# Substitutions in a nanobody against a KilA-N/APSES-type domain

The target was a KilA N-terminal/APSES-type HTH DNA-binding domain-containing protein from Cyanobacteriota, possibly just one domain of it.

Target sequence: MDLDIPLHLILAAMSDEGGMFKKTSAADFCARWTLDKKGVAIDQRGYREASKALLSELTGYQTTSTNIWLSDRERTPELVEKYLTLVDLVWMAEKLKEKAVDDSAKDM

Starting nanobody (VHH) sequence: QVQLVESGGGSVQAGGSLRLSCAASGYNFDDYAIAWFRQAPGKGDERVAVIQRFVGSTNYADSVKGRFTISQDNAKNTVYLQMNSLKPEDTALYYCASINIESPSGEWQNWGQGTQVTVSS

Here is the predicted structure of the unmutated complex.
């Protein structure tokens, strides 16, 4: 699979018009990535703390702010959601590229 | 609207293998995770394996690590549980559930009816 993402699609995802990509909430973003990046599944003790830490590492905000975003989407800055949406796209593209390589190796 | 249907259960001798399937029916691109649970008589539910549907990351209960493997085929909208080196203690009703966008607290939903696995000595 070709994993190149054109710059104009990235910019469209960051715009108010949204284009073809939906903005992610912080909670939805963590539901996709906390297990992969922190090793804590959504149903495990420590999931919220791991998610707060992941968001803090990505955004530079303190965990008091990232805690709010996980509970209250309306208090999440729009720029944070746009940024997380871009990270989501980049990380998903990297995962799809990695999976395509792995599937090719299984043919051996 | 979305339903999960399990299949592949049955009886097998200890040391044997089975592969369970959890097929989603209906339109379901919103799930974040699908998990396999089991319930033995007189015991509470145990989450044995979970897969994050888009990323593919997995997590296993200690009781099944190294013996069970969760996987998925997104083209078929199906999640699998490969169970190897089965023990009598693995005898249970196995069922799946999902977490989706409409589950903001991380609660498991869309519970299937389950498929019985029986492991004989």
């Amino acid at each position: 699979m070709d994993l190149d993402i054109p710059l104009h699609l990235i910019l469209a995802a960051m715009s108010d018009e949204g284009g073809m990509f939906k903005k992610t909430s912080a909670a939805d973003f963590c539901a996709r990535w906390t297990l992969d990046k922190k090793g804590v599944a959504i149903d495990q003790r420590g999931y919220r703390e791991a998610s707060k830490a992941l968001l803090s590492e990505l955004t530079g905000y303190q965990t008091t702010s990232t805690n709010i975003w996980l509970s209250d989407r309306e208090r999440t800055p729009e720029l944070v959601e746009k940024y997380l949406t871009l990270v989501d796209l980049v990380w998903m593209a990297e995962k799809l590229k990695e999976k395509a390589v792995d599937d090719s190796a299984k043919d051996m | 609207q979305v339903q999960l249907v399990e299949s592949g259960g049955g009886s097998v001798q200890a040391g044997g293998s089975l592969r369970l399937s959890c097929a989603a029916s209906g339109y379901n691109f919103d799930d974040y995770a699908i998990a396999w649970f089991r319930q033995a008589p007189g015991k509470g539910d145990e989450r044995v394996a979970v897969i994050q549907r888009f990323v593919g990351s997995t997590n296993y209960a200690d009781s099944v690590k190294g013996r069970f493997t969760i996987s998925q085929d997104n083209a078929k909208n199906t999640v699998y549980l490969q169970m190897n080196s089965l023990k009598p203690e693995d005898t249970a009703l196995y069922y799946c559930a999902s977490i989706n966008i409409e589950s903001p607290s991380g609660e498991w939903q869309n519970w299937g009816q389950g498929t019985q696995v029986t492991v004989s000595s």

Residues are numbered sequentially along each chain, without an antibody numbering scheme. All structures and binding effects here were computed rather than measured, and may be mistaken.

The site combined helical target residues (D28, A31, R32, W33, L35, D36, M92 and K95) with a loop carrying A41, I42 and D43. The binder's CDR1 and CDR2 lay mainly against the helices and its CDR3 against the loop, where framework R47 also formed a salt bridge with target D43.

Every substitution was in the binder. Each trial was built on and compared with the reference, the best design up to that point, initially the starting nanobody.

## Trial 1

V55->F/S57->R changed CDR2, where V55 had packed against target W33, D36 and K95, and S57 had touched L35 and hydrogen-bonded to D36. Per the model, the pair probably lowered affinity sharply. No reliable binding geometry emerged. Both replacements were much larger, so crowding against the helix was a plausible cause.

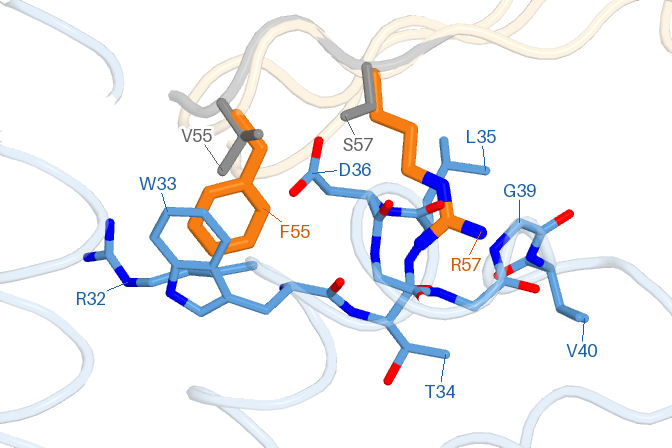
V55->F/S57->R overlaid on the reference pose near target W33, L35 and D36, with old side chains gray, new ones orange and target residues blue. Each close-up shows one of several predicted models, with close polar atoms joined by dashes; the description keeps to bonds found in a majority of the models.

## Trial 2

Q52->E/V55->W altered the valine again, along with a glutamine that had rested on target R32 and hydrogen-bonded to the backbone of A31. As modeled, this appeared to impair binding severely, leaving the complex unresolved. Glutamate lacks the amide that can donate to a backbone carbonyl, and tryptophan may have been too bulky.

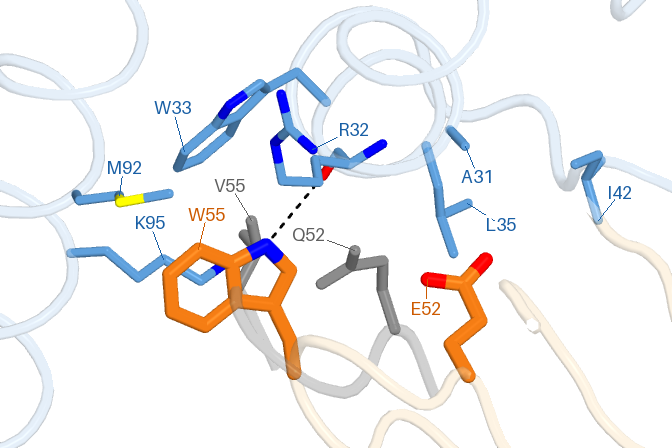
Q52->E/V55->W with target A31, R32, W33 and K95.

## Trial 3

S57->V/T58->S/N59->D/W108->E replaced the serine bonded to target D36, a threonine grazing L35, an asparagine against L35 and A41, and a tryptophan against D43. For predicted binding, the set was strongly detrimental. The binder could not be placed with confidence. Valine could not keep the hydrogen bond, and glutamate may have repelled target D43, but neither effect was isolated.

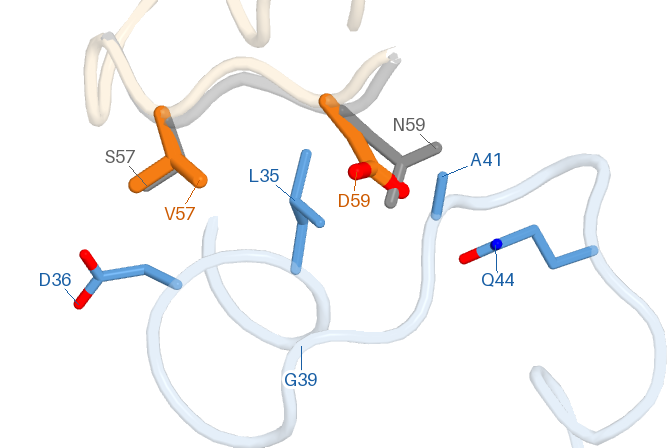
S57->V and N59->D overlaid on the reference pose by target L35, D36 and A41.

## Trial 4

Y32->S/V55->L removed a CDR1 tyrosine that had touched target A31 and hydrogen-bonded to D28, and lengthened the valine beside target W33. The variant was expected to bind far less tightly than the reference, and had no dependable pose. Serine presumably gave up the ring's packing, while leucine, though still hydrophobic, branches farther from the backbone than valine and may have fitted poorly.

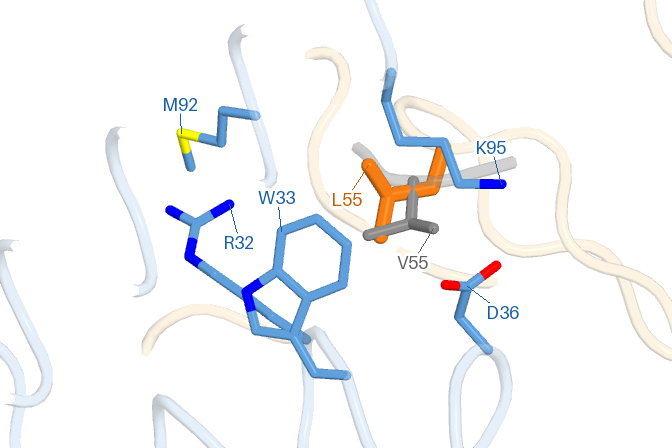
V55->L among target R32, W33, D36, M92 and K95.

## Trial 5

F54->Y/Q109->D changed a phenylalanine lying against target M92 and a glutamine with no stable target contact. The model indicated that this probably boosted affinity, and the variant became the reference.

Y54 kept the M92 contact, added packing with target R32 and D88, and hydrogen-bonded to D88. Elsewhere, binder I101 came to rest on target D28, while binder Y32 lost its hydrogen bond to that residue. D109 made no lasting contact, so the likelier contributor was tyrosine, which preserved the ring and offered the aspartate a hydroxyl.

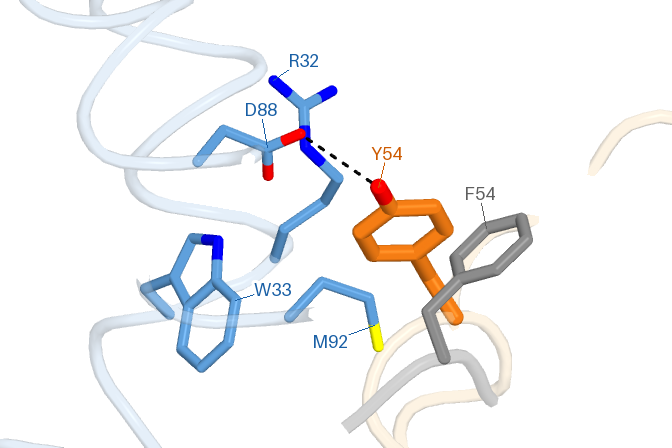
F54->Y with target R32, W33, D88 and M92.

## Trial 6

Y54->G/V55->N removed the tyrosine bonded to target D88 and the valine now lying against R32, W33, D36 and K95. In the model, this appeared to weaken binding greatly, with no credible complex. Glycine offered neither ring nor hydroxyl and may have loosened CDR2, while asparagine lacked valine's compact shape.

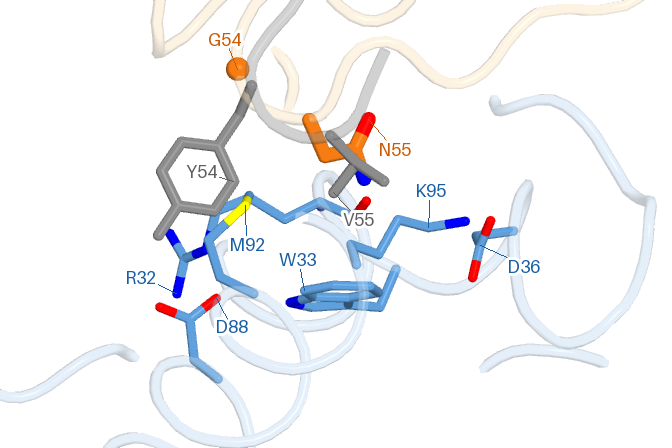
Y54->G/V55->N overlaid on the reference pose near target W33, D88 and M92.

## Trial 7

I99->R/W108->Y changed the CDR3 residues that had packed against target I42 and D43, respectively. As far as computed binding went, the pair was highly detrimental, and its placement was uncertain. A long, charged arginine seemed a poor partner for the nonpolar I42, though this trial alone could not separate the substitutions.

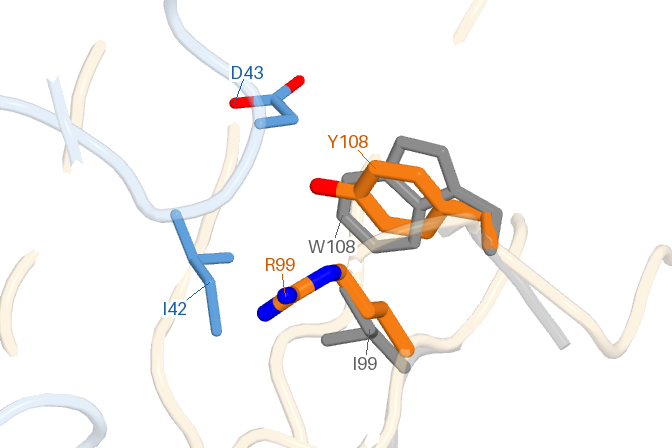
I99->R/W108->Y overlaid on the reference pose beside target I42 and D43.

## Trial 8

Y54->R/V55->P replaced the tyrosine against target R32, D88 and M92 and the valine against W33. The variant was predicted to bind much more weakly than the reference, and yielded no trustworthy pose. Arginine could in principle pair with target D88, but would also approach the positive R32. Proline may have distorted the CDR2 turn.

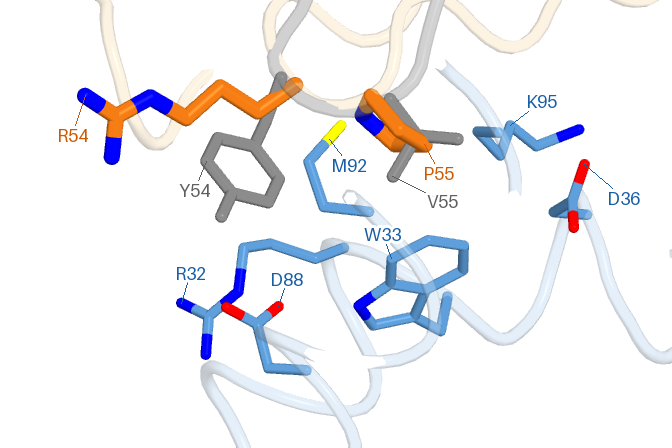
Y54->R/V55->P overlaid on the reference pose near target R32, W33 and D88.

## Trial 9

Y54->N/E102->M exchanged the same tyrosine and a glutamate that had sat near the like-charged target D28. According to the model, affinity probably fell steeply, and no clear binding mode remained. Asparagine was likely too short to cover target M92 and reach D88, which may have outweighed any relief of repulsion at D28.

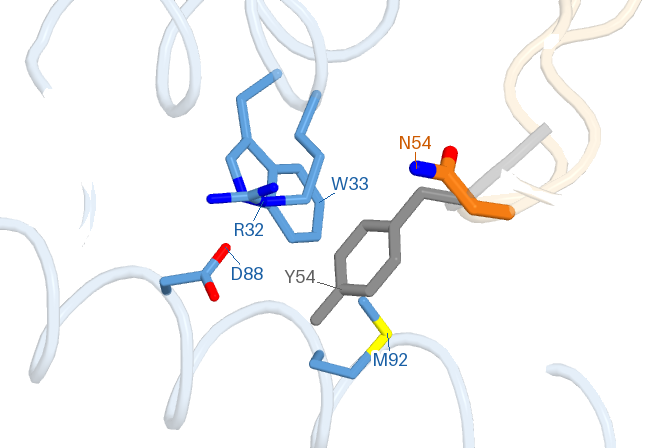
Y54->N with target R32, W33, D88 and M92.

## Trial 10

I99->P/I101->A changed CDR3 isoleucines, the first against target I42 and the second against D28 and A31. The modeled pair appeared to impair binding badly, and the binder had no settled position. Both replacements reduced the hydrophobic surface available for packing, and proline may also have reshaped the loop.

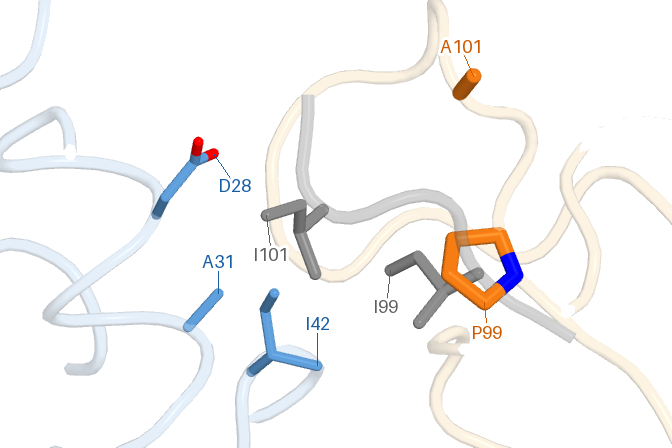
I99->P/I101->A overlaid on the reference pose by target D28, A31 and I42.

## Trial 11

V55->N/T58->H/I99->F/I101->V altered those isoleucines again, plus the valine at target W33 and the threonine at the edge of L35. In predicted binding terms, the combination was very detrimental. With no reliable structure, the cause stayed open, although N55 had also been present in the loss of trial 6.

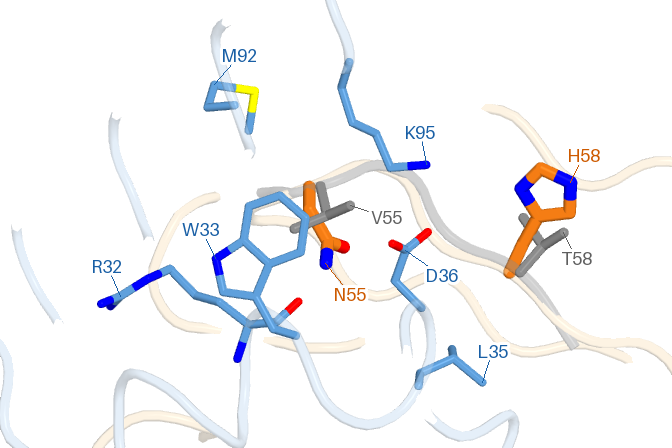
V55->N and T58->H overlaid on the reference pose near target W33, L35 and D36.

## Trial 12

E102->S/W108->Y replaced the glutamate near target D28 and the tryptophan against D43. The variant was expected to bind more tightly than the reference, and took its place.

Y108 kept the packing on target D43 and added a hydrogen bond. S102 had no persistent contact, but removed a negative charge from beside D28. Either change could have helped. Since Y108 was accommodated here, I99->R became the likelier cause of the loss in trial 7.

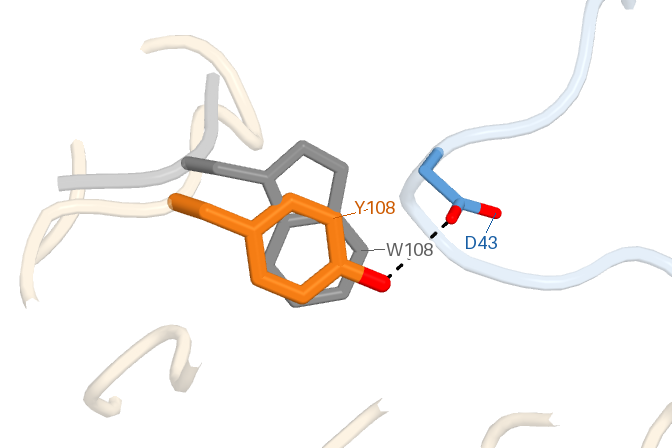
W108->Y beside target D43.

## Trial 13

A33->V/V55->T changed a CDR1 alanine with no consistent target contact and the valine against target R32, W33, D36 and K95. Per the model, this probably raised affinity, and both substitutions were carried forward.

Binder V33 reached target I42, adding a hydrophobic contact. T55 packed on target W33 and K95, but no longer on R32 or D36. Unlike the other replacements tried at 55, threonine shares valine's size and beta-branching, suggesting that shape mattered there. It may merely have been tolerated while V33 supplied the gain.

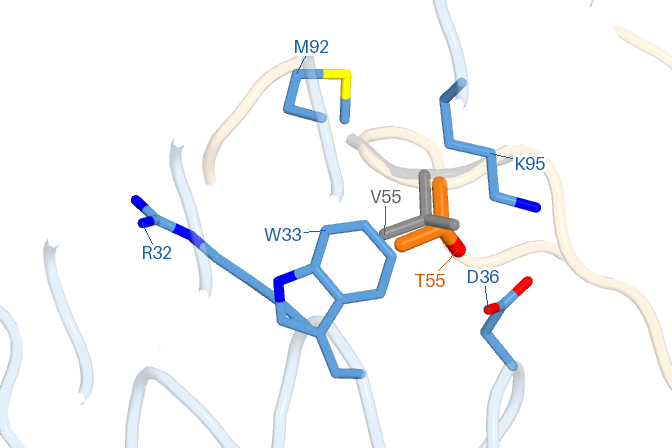
V55->T among target R32, W33, D36, M92 and K95.

## Trial 14

Q52->Y/T58->V replaced the glutamine bonded to the backbone of target A31 and the threonine that just brushed L35. In the model, binding appeared heavily impaired, without a convincing pose. Given how little T58 touched, the loss of Q52 was the more likely cause. Neither tyrosine nor the earlier glutamate reproduced its amide.

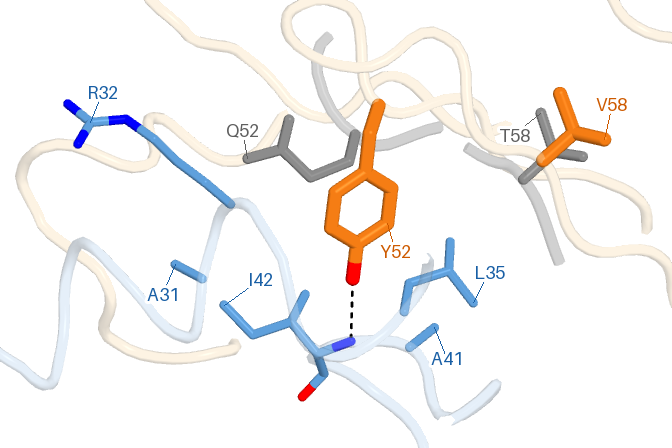
Q52->Y/T58->V with target A31, R32, L35 and I42.

## Trial 15

Y54->D/S57->E/I101->L/Y108->R changed the residues hydrogen-bonded to target D88, D36 and D43 (Y54, S57 and Y108), plus an isoleucine now against A31 and R32. For computed binding, the set was severely detrimental, and no pose could be trusted. D54 and E57 would have faced target aspartates, making repulsion plausible. The effects of L101 and R108 could not be distinguished.

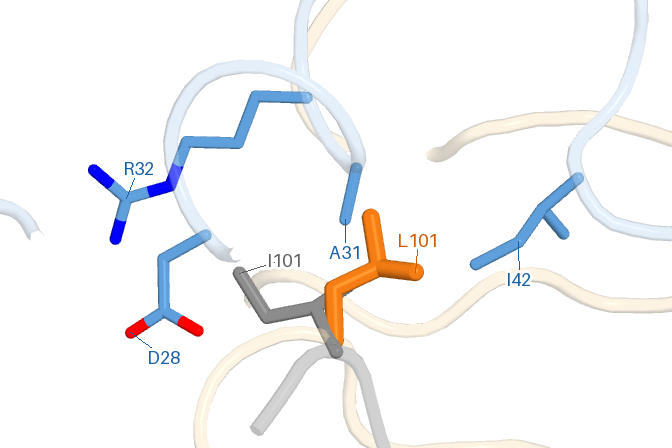
I101->L overlaid on the reference pose near target D28, A31, R32 and I42.

## Trial 16

D30->L/N100->H/S105->T/G106->L changed three residues without regular target contacts and a glycine that scarcely reached target I42. The variant was predicted to bind more tightly than the reference, and all four substitutions were kept.

L106 packed against target I42 and Y47, and binder S102 gained a hydrogen bond to D28. L30, H100 and T105 still made no sustained contact. Leucine covering a hydrophobic patch was the simplest explanation, though the others may have helped by shaping the loops.

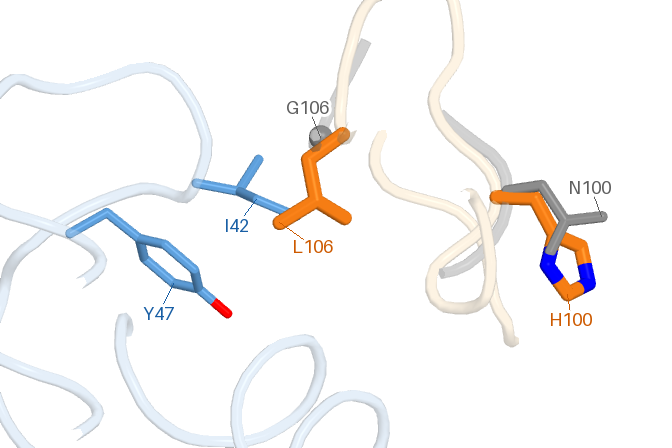
N100->H and G106->L with target I42 and Y47.

## Trial 17

Y54->F/S102->T changed the tyrosine that had packed on target R32, W33, D88 and M92 and hydrogen-bonded to D88, together with the serine bonded to D28. By the model's estimate, affinity probably dropped a long way.

F54 still lay against target R32, W33 and M92 but lost D88, and T102 touched D28 without a hydrogen bond. With most packing intact, the missing hydrogen bonds were the likely cause, though their shares were unknown.

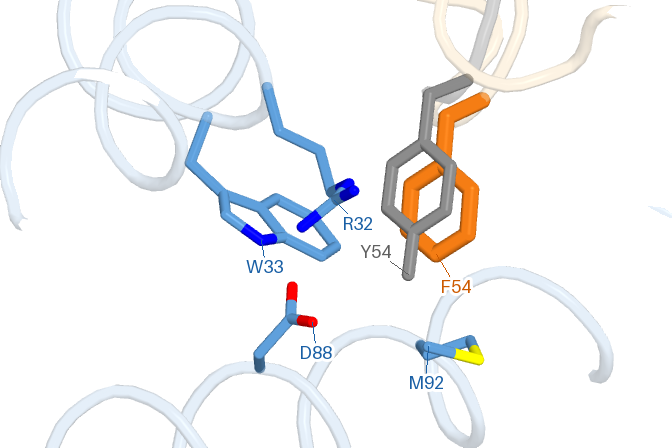
Y54->F with target R32, W33, D88 and M92.

## The resulting design

The best design came from trial 16 and combined the substitutions of trials 5, 12, 13 and 16. It was predicted to bind far better than the starting nanobody, with a confidently modeled interface.

Final sequence: QVQLVESGGGSVQAGGSLRLSCAASGYNFLDYVIAWFRQAPGKGDERVAVIQRYTGSTNYADSVKGRFTISQDNAKNTVYLQMNSLKPEDTALYYCASIHISSPTLEYDNWGQGTQVTVSS

In this complex, binder D31 also formed a salt bridge with target R32, and T55 rested on target W33 and D36.

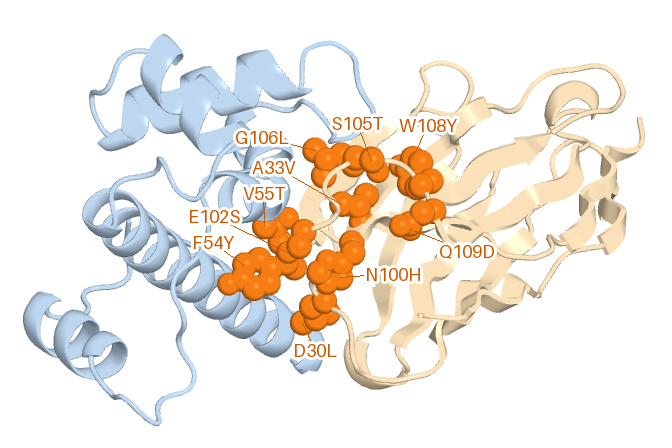
The whole final complex, with the target pale blue, the binder pale orange and side chains that differ from the start as orange spheres.

## What the target wants from a binder

The predictions favored hydroxyl groups facing the target's aspartates: binder Y54 at D88, S57 at D36, S102 at D28 and Y108 at D43. Position 54 seemed to need the ring too, for packing against target R32, W33 and M92. The favored design also kept binder Q52 on the backbone of target A31, N59 against A41, and the salt bridges from binder D31 and R47.

Aliphatic side chains suited the remaining surface, with binder V33, I99 and L106 around target I42, and I101 against A31 and R32. Position 55 appeared to need a small, beta-branched valine or threonine.

The predictions argued against other shapes at 55, acidic residues facing target aspartates, and replacing Q52, Y54, S57 or I99. Because every trial combined substitutions, these preferences remained inferences about individual positions.